Mutating a Helical Minibinder Against a RelE/ParE Family Toxin

The target is a type II toxin-antitoxin system RelE/ParE family toxin from Streptomyces, and the binder is a minibinder of 94 residues.

Target sequence: MYKLRYSPPVEAVWDSLPDQARDEFTRAIAAACDDPWKHTKPRGEDPRDVRRILHLQHTVAGLLIMEAATFGRIYVDSLDYLS

Starting binder sequence: ESEAEKILKILKKILKSLEKGESDSSEDSFVKVMSELNQVIEAVKEILKKDEKDEIIEEIKDVLYDALQLLRKKHPSESNSWIIDDFLEELNEL

Co-folded model of the target and the binder:
């Protein structure tokens, strides 16, 4: 289980998404917070790469995983709308 | 040698590597160092849970602060800076 972290600029993009795109991203990021290794793709060839890509129909996001003893963190370091 | 002393040694090596690395400005380098610093923070939390006070922990916090600020300087971007600020906030709560 991971806590989600995102900057005000990323939040602004998230809040400005059309309803369909926002709903899609919100559901996908919730799944990633449950199990990011299953629900995202690594940036490169290493399946354990802490840099993840979440590429959906309407958005693409870059994620960074930080492990912890009780709760890890997932940083959304970029979020882009695909029209 | 205490757990805190072991952690401080590891942390000082990380800081030395940061200070030396002129050509190491890649995003892969940022992520690697952030992951290492995260592990140090988690190890400090574990020591503090055991209710064992150690004067070295304050030195560890000081070196962590310096390492995070140097890392911000070497990898200047708004996103990286925000992540570092999040780490600094957590450090201040230790």
């Amino acid at each position: 289980m991971y806590k989600l972290r995102y900057s005000p600029p990323v939040e602004a993009v998230w809040d400005s998404l059309p309803d369909q795109a926002r709903d899609e991203f919100t559901r996908a990021i919730a799944a990633a917070c449950d199990d990011p290794w299953k629900h995202t793709k690594p940036r490169g060839e290493d399946p354990r790469d802490v840099r993840r890509i979440l590429h959906l129909q309407h958005t693409v996001a870059g994620l960074l995983i930080m492990e912890a003893a009780t709760f890890g963190r997932i940083y959304v370091d970029s979020l882009d709308y695909l029209s | 040698e205490s757990e805190a002393e072991k952690i401080l040694k590891i942390l000082k090596k990380i800081l030395k590597s940061l200070e030396k690395g002129e050509s190491d400005s890649s995003e892969d380098s940022f992520v690697k160092v952030m992951s290492e610093l995260n592990q140090v923070i988690e190890a400090v939390k574990e020591i503090l849970k055991k209710d064992e006070k150690d004067e070295i922990i304050e030195e560890i916090k000081d070196v962590l602060y310096d390492a995070l600020q140097l890392l911000r300087k070497k990898h200047p971007s708004e996103s990286n800076s925000w992540i570092i600020d999040d780490f600094l906030e957590e450090l201040n709560e230790l």

The structures and binding outcomes described here all came from a structure prediction model; none was measured in a laboratory.

The first mutant carried a single mutation, E42K, in helix 2 of the binder. Note: E42K is expected to weaken the complex with the target severely, so the starting design remained the running best. In that design, binder E42 packed against target A68 and hydrogen-bonded to the backbone of target A69. With lysine there, the model settled on no reliable placement, so no new contacts can be read. The likely reason is the reversal of charge, from negative to positive, at a position in close contact with the target.

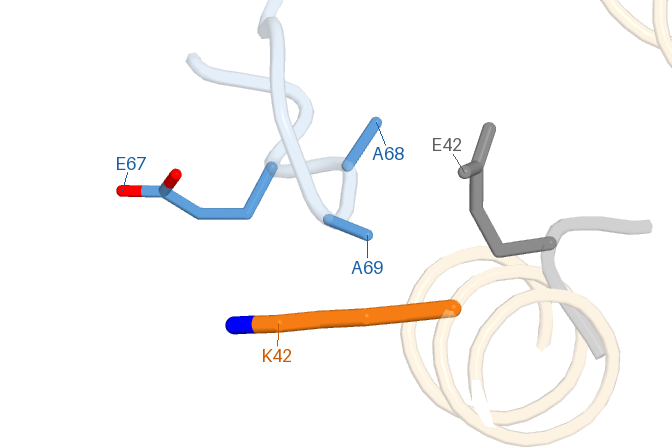
Binder mutation E42K, with the old side chain in gray, the new one in orange, and target residues E67, A68 and A69 in blue. Here and below, any dashes link polar atoms that lie close in one sampled model; the text counts only contacts that most of the models share.

The next mutant combined E27Q in helix 2 with I83M in helix 4. All told, the E27Q + I83M variant is predicted to bind the target about as strongly as before, and it was not carried forward. Binder E27 had lain only lightly against target R43; Q27 instead hydrogen-bonded to target D77. Binder I83 had packed on target Y75, and M83 kept that contact while reaching target L64. One nonpolar side chain had replaced another at position 83, which probably explains why the contact with Y75 survived. The added contacts brought no clear predicted gain.

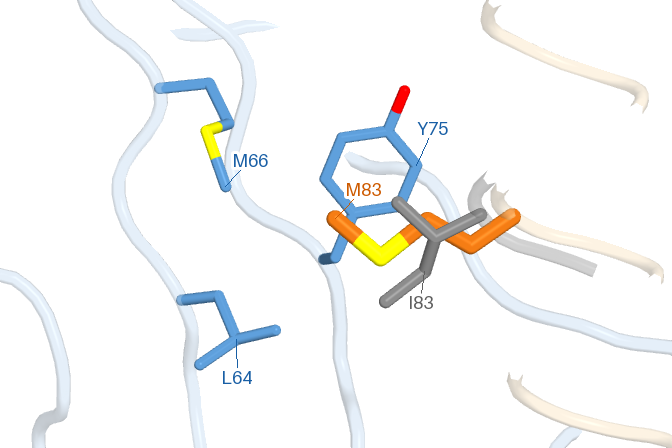
Binder mutation I83M beside target residues L64, M66 and Y75.

E27A + D86L came next, in helices 2 and 4. Were the binder to take on E27A + D86L, the predicted result would be a large loss of binding, and the running best stood. Binder D86 had formed salt bridges with target R5 and R73 and a hydrogen bond to target Y75. The mutant gave no dependable pose. Leucine carries no charge to pair with two arginines, which plausibly accounts for much of the loss, though E27A was changed at the same time.

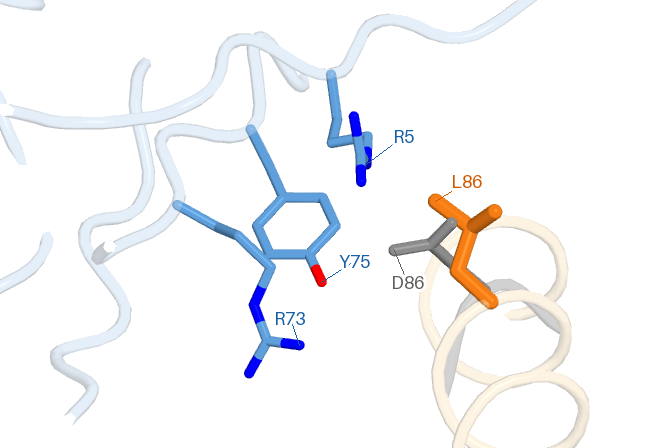
Binder mutation D86L, facing target residues R5, R73 and Y75.

Another mutant joined D28A and N38H, both in helix 2. Note: D28A + N38H is expected to weaken the complex with the target, and it was set aside. Binder D28 lost its salt bridge with target R51, since alanine has no charge to offer. Binder N38 had packed on target M66, hydrogen-bonded to the backbone of target E67 and hydrogen-bonded to target R73; H38 packed on A68 and R73 instead. The whole binder shifted, and E42 lost its contacts with A68 and A69. The two mutations cannot be told apart here.

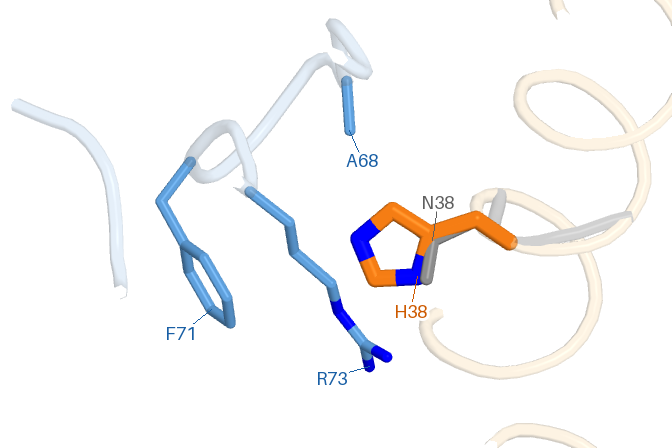
Binder mutation N38H, with the old binder laid onto the new pose, near target residues A68, F71 and R73.

A fourfold mutant followed: V31S in helix 2, with S79E, F87W and E90L in helix 4. All told, the V31S + S79E + F87W + E90L variant is predicted to bind the target far more weakly, and the starting design still led. Binder V31 had packed on target R51 and L64, F87 on M66, R73 and Y75, and E90 had formed a salt bridge with R73. No trustworthy pose emerged to show what replaced them. Serine is smaller and more polar than valine, a probable handicap beside L64, but any of the four could have done the damage.

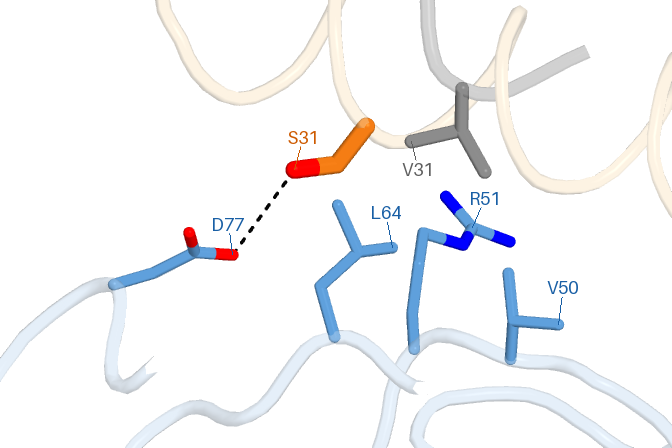
Binder mutation V31S, near target residues V50, R51, L64 and D77.

F87L was then tried alone in helix 4. Were the binder to take on F87L, the predicted result would be a loss of binding, so F87 was retained. The phenylalanine had packed on target M66, R73 and Y75, whereas L87 made only light contact with R73 and Y75. The loss of the larger aromatic side chain probably explains the result. A new salt bridge between binder E27 and target R43, and new packing of binder M34 on M66, did not make up for it.

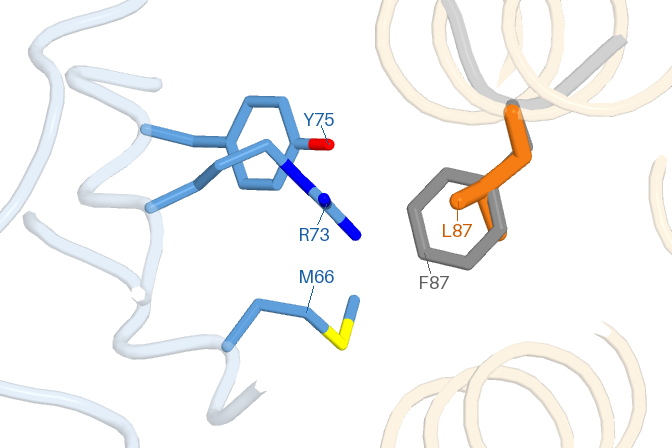
Binder mutation F87L, near target residues M66, R73 and Y75.

The next mutant carried E42L and K49E in helix 2, and W82F and E90L in helix 4. Note: E42L + K49E + W82F + E90L is expected to weaken the complex with the target, and none of the four was kept. F82 held every target contact that W82 had made, with R5, Y6, S7 and Y75. L42 still packed on A68 and A69 but lost the hydrogen bond to the backbone of A69, because a leucine side chain cannot form one. L90 packed on R73 where glutamate had formed a salt bridge, and position 49 touched nothing in either form. The blame cannot be assigned to one mutation.

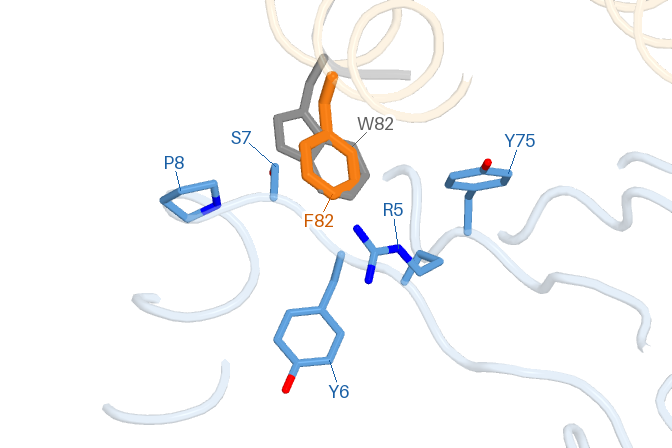
Binder mutation W82F, near target residues R5, Y6, S7, P8 and Y75.

N80L + W82F + F87L + E90I followed, all in helix 4. All told, the N80L + W82F + F87L + E90I variant is predicted to bind the target more strongly, and it became the running best. Its contacts do not readily explain the gain. F82 kept Y6, S7 and Y75, L87 only brushed M66 and R73, and I90 packed on R73 in place of the salt bridge. L80 lay lightly against L64, and binder S79 now packed on target D77. F87L had been predicted to hurt when alone, so its effect may depend on its neighbors.

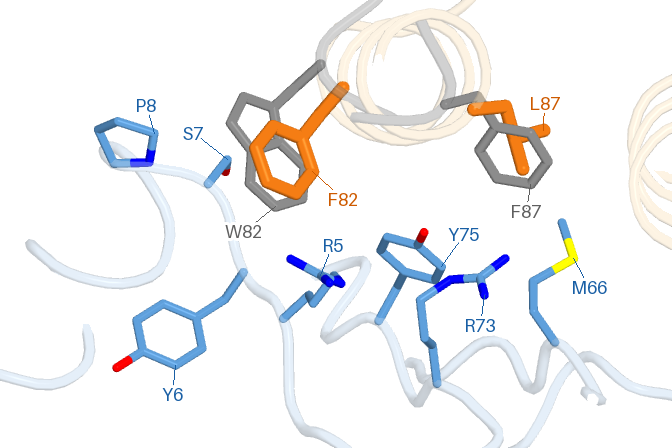
Binder mutations W82F and F87L, near target residues R5, Y6, S7, P8, M66, R73 and Y75.

Onto that design went S35Y in helix 2 and L80K in helix 4. Were the binder to take on S35Y + L80K, the predicted result would be an improvement in binding, and both mutations were carried forward. S35 had made only slight contact with target V50 and M66. Y35 packed on both and hydrogen-bonded to the backbone of I65 and E67, so its greater size and its hydroxyl group probably helped. K80 had no steady contact with the target, and its share of the gain is unknown.

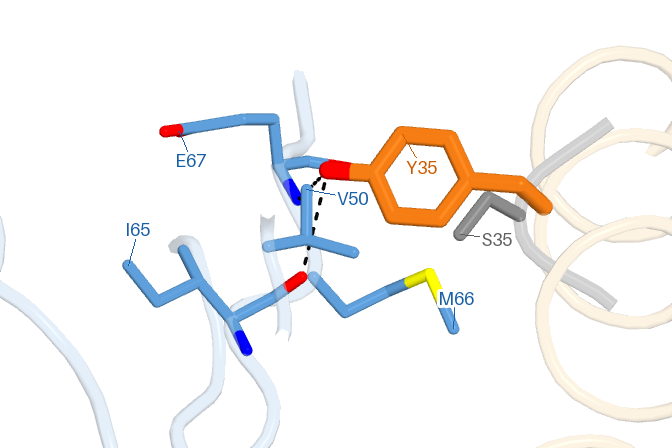
Binder mutation S35Y, near target residues V50, I65, M66 and E67.

N38G in helix 2 and I83T in helix 4 were tested together. Note: N38G + I83T is expected to weaken the complex with the target severely, and the running best was unchanged. N38 had again packed on M66 and hydrogen-bonded to R73 and to the backbone of E67, while I83 had packed on Y75. The model could not place this mutant reliably. Glycine has no side chain with which to replace any of asparagine's contacts, a likely part of the trouble.

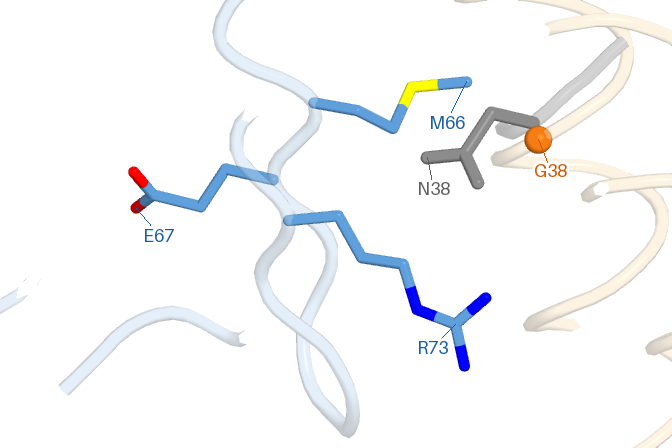
Binder mutation N38G, near target residues M66, E67 and R73.

Position 35 was then revisited with Y35Q. All told, the Y35Q variant is predicted to bind the target more strongly, and Q35 entered the running best. Glutamine actually made fewer contacts than tyrosine: it packed on V50 and hydrogen-bonded to the backbone of I65, but gave up M66 and E67. The salt bridge between binder E27 and target R43 disappeared as well. The contact list therefore does not account for the gain.

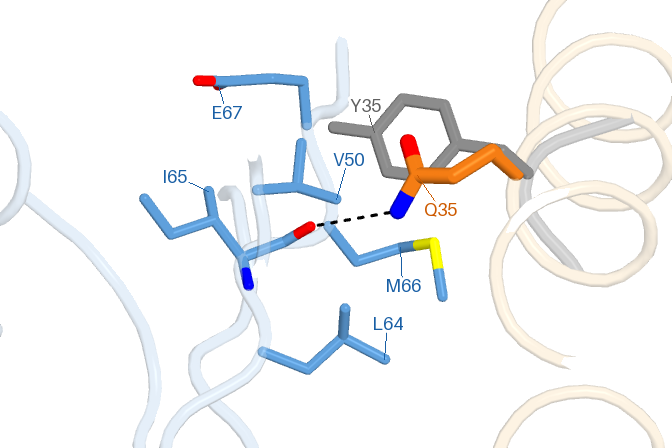
Binder mutation Y35Q, near target residues V50, L64, I65, M66 and E67.

The next mutant brought together E46R in helix 2 and D86P, L87A and E89D in helix 4. Were the binder to take on E46R + D86P + L87A + E89D, the predicted result would be a large loss of binding, and it was dropped. No credible pose was found. D86 had paired with R5 and R73 and hydrogen-bonded to Y75. Proline has no charge and tends to disrupt helices, so D86P is a strong suspect, though not an isolated one.

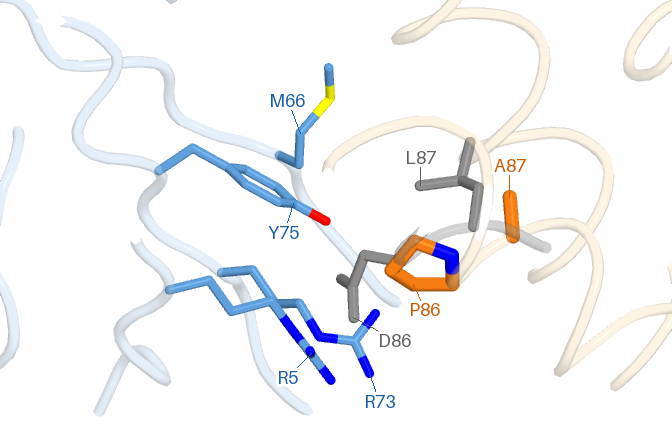
Binder mutations D86P and L87A, near target residues R5, M66, R73 and Y75.

K49D, in helix 2, was tested alone. Note: K49D is expected to leave the complex with the target essentially unchanged, and K49 stayed. Neither lysine nor aspartate made steady contact with the target, which fits the small effect. The salt bridge between binder E27 and target R43 returned without any clear predicted benefit.

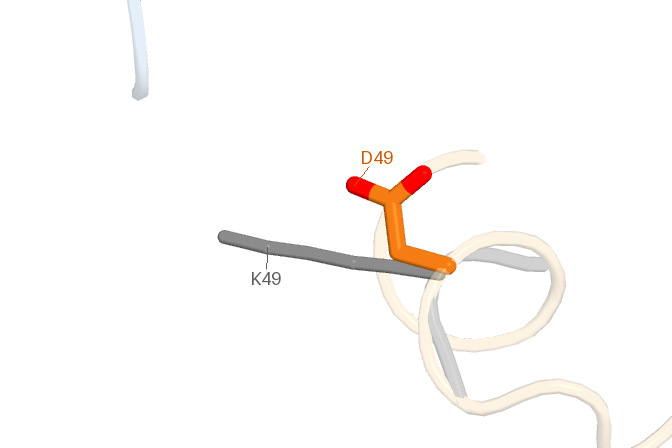
Binder mutation K49D, with no target residue close enough to be drawn.

E46I, also in helix 2, was another single mutation. All told, the E46I variant is predicted to bind the target no differently, and E46 was kept. The glutamate had only grazed target A69, and the isoleucine made no steady contact, so there was probably little to lose.

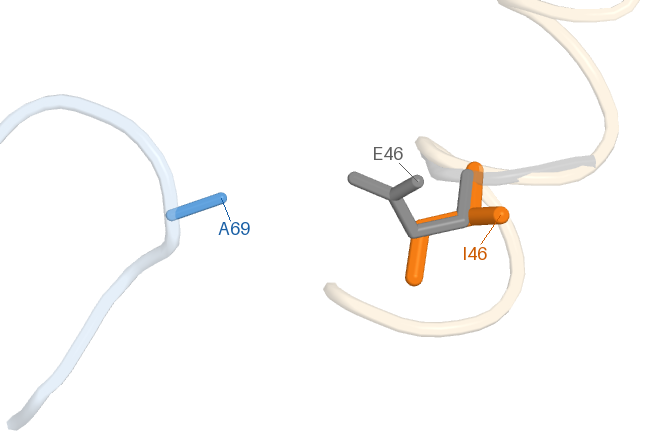
Binder mutation E46I, near target residue A69.

N38L + E42S altered two contact positions in helix 2. Were the binder to take on N38L + E42S, the predicted result would be a loss of binding, and the running best held. L38 packed on M66, E67, A68 and F71 but lost both of asparagine's hydrogen bonds, which a leucine side chain cannot form. S42, smaller than glutamate, lay only lightly against A68 and A69. Binder Q35 also lost its contacts with V50 and I65. Wider packing did not offset these losses.

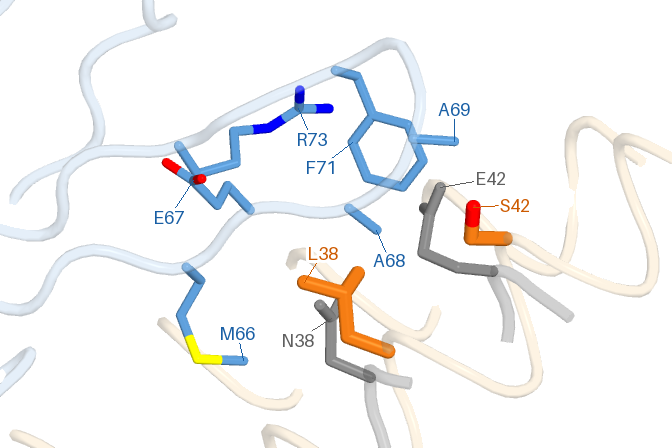
Binder mutations N38L and E42S, near target residues M66, E67, A68, A69, F71 and R73.

The next mutant paired E78R with D86N, both in helix 4. Note: E78R + D86N is expected to weaken the complex with the target severely, and neither mutation was kept. E78 had packed on target P9, and D86 had held its salt bridges with R5 and R73. No reliable pose resulted. Asparagine resembles aspartate in size but lacks its charge, so losing the attraction to the two arginines is a probable cause.

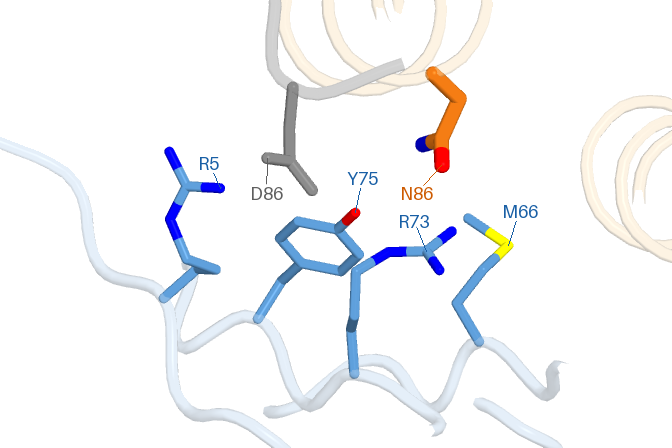
Binder mutation D86N, laid onto the earlier design's pose, near target residues R5, M66, R73 and Y75.

M34L, Q35D and E42Q in helix 2 were joined with I90D in helix 4. All told, the M34L + Q35D + E42Q + I90D variant is predicted to bind the target far more weakly, and it was rejected. L34 still packed on M66, and Q42 kept both the packing on A68 and the hydrogen bond to the backbone of A69. D35, however, lost its contacts with V50 and I65. D90 gained a salt bridge with R73, while N38 lost its hydrogen bond to that same arginine. The loss at position 35 may have contributed, but the mutations were not separated.

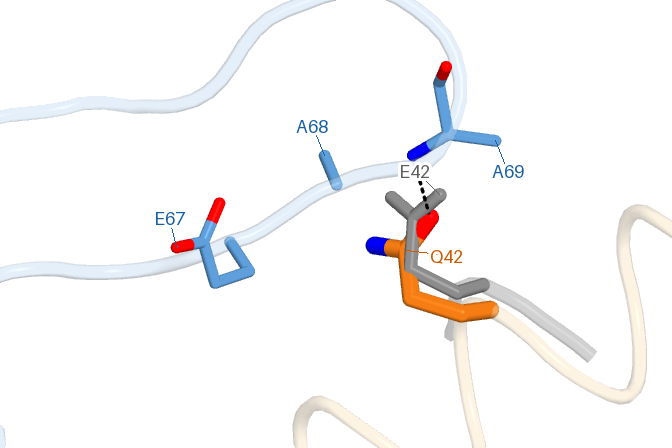
Binder mutation E42Q, near target residues E67, A68 and A69.

The overall best was therefore the Y35Q mutant, predicted to bind far more strongly than the starting design. It differs from the start by S35Q, N80K, W82F, F87L and E90I.

Final binder sequence: ESEAEKILKILKKILKSLEKGESDSSEDSFVKVMQELNQVIEAVKEILKKDEKDEIIEEIKDVLYDALQLLRKKHPSESKSFIIDDLLEILNEL

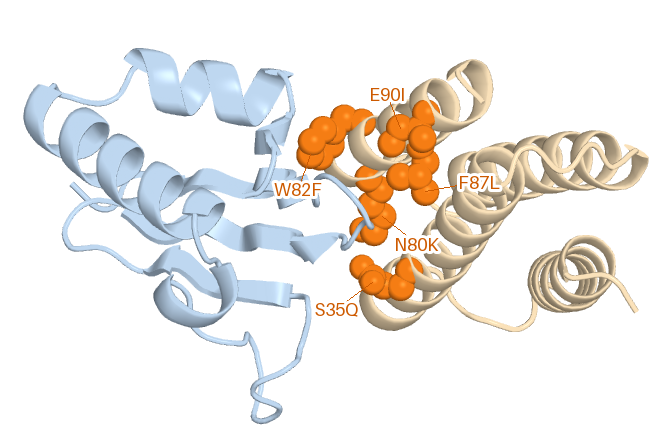
The whole final complex, with the target in pale blue, the binder in pale orange, and side chains that differ from the start as orange spheres.

The predictions favor a binder that meets this target with two helices. In helix 4, position 86 should be a negatively charged aspartate, facing target R5, R73 and Y75; leucine, proline and asparagine all accompanied large predicted losses, though always beside other mutations. Position 82 wants an aromatic side chain against Y6, S7 and Y75, and position 83 a nonpolar one against Y75. Isoleucine at 90 is favored as part of a successful group, and leucine at 87 only within that group, since alone it was predicted to hurt.

In helix 2, asparagine at 38 serves M66, E67 and R73 together, and histidine, glycine and leucine each came with a predicted loss. Glutamate at 42 suits A68 and A69, and lysine there is the clearest single change to avoid. Position 35 favors a polar side chain long enough to reach V50 and the backbone of I65, with glutamine predicted to be better than tyrosine. Aspartate at 28, opposite R51, and valine at 31, against R51 and L64, are worth keeping, although neither was tested alone. Positions 46 and 49 tolerated the single mutations tried. Finally, contacts should not simply be counted: the salt bridge between binder E27 and target R43 came and went without tracking the predicted outcome.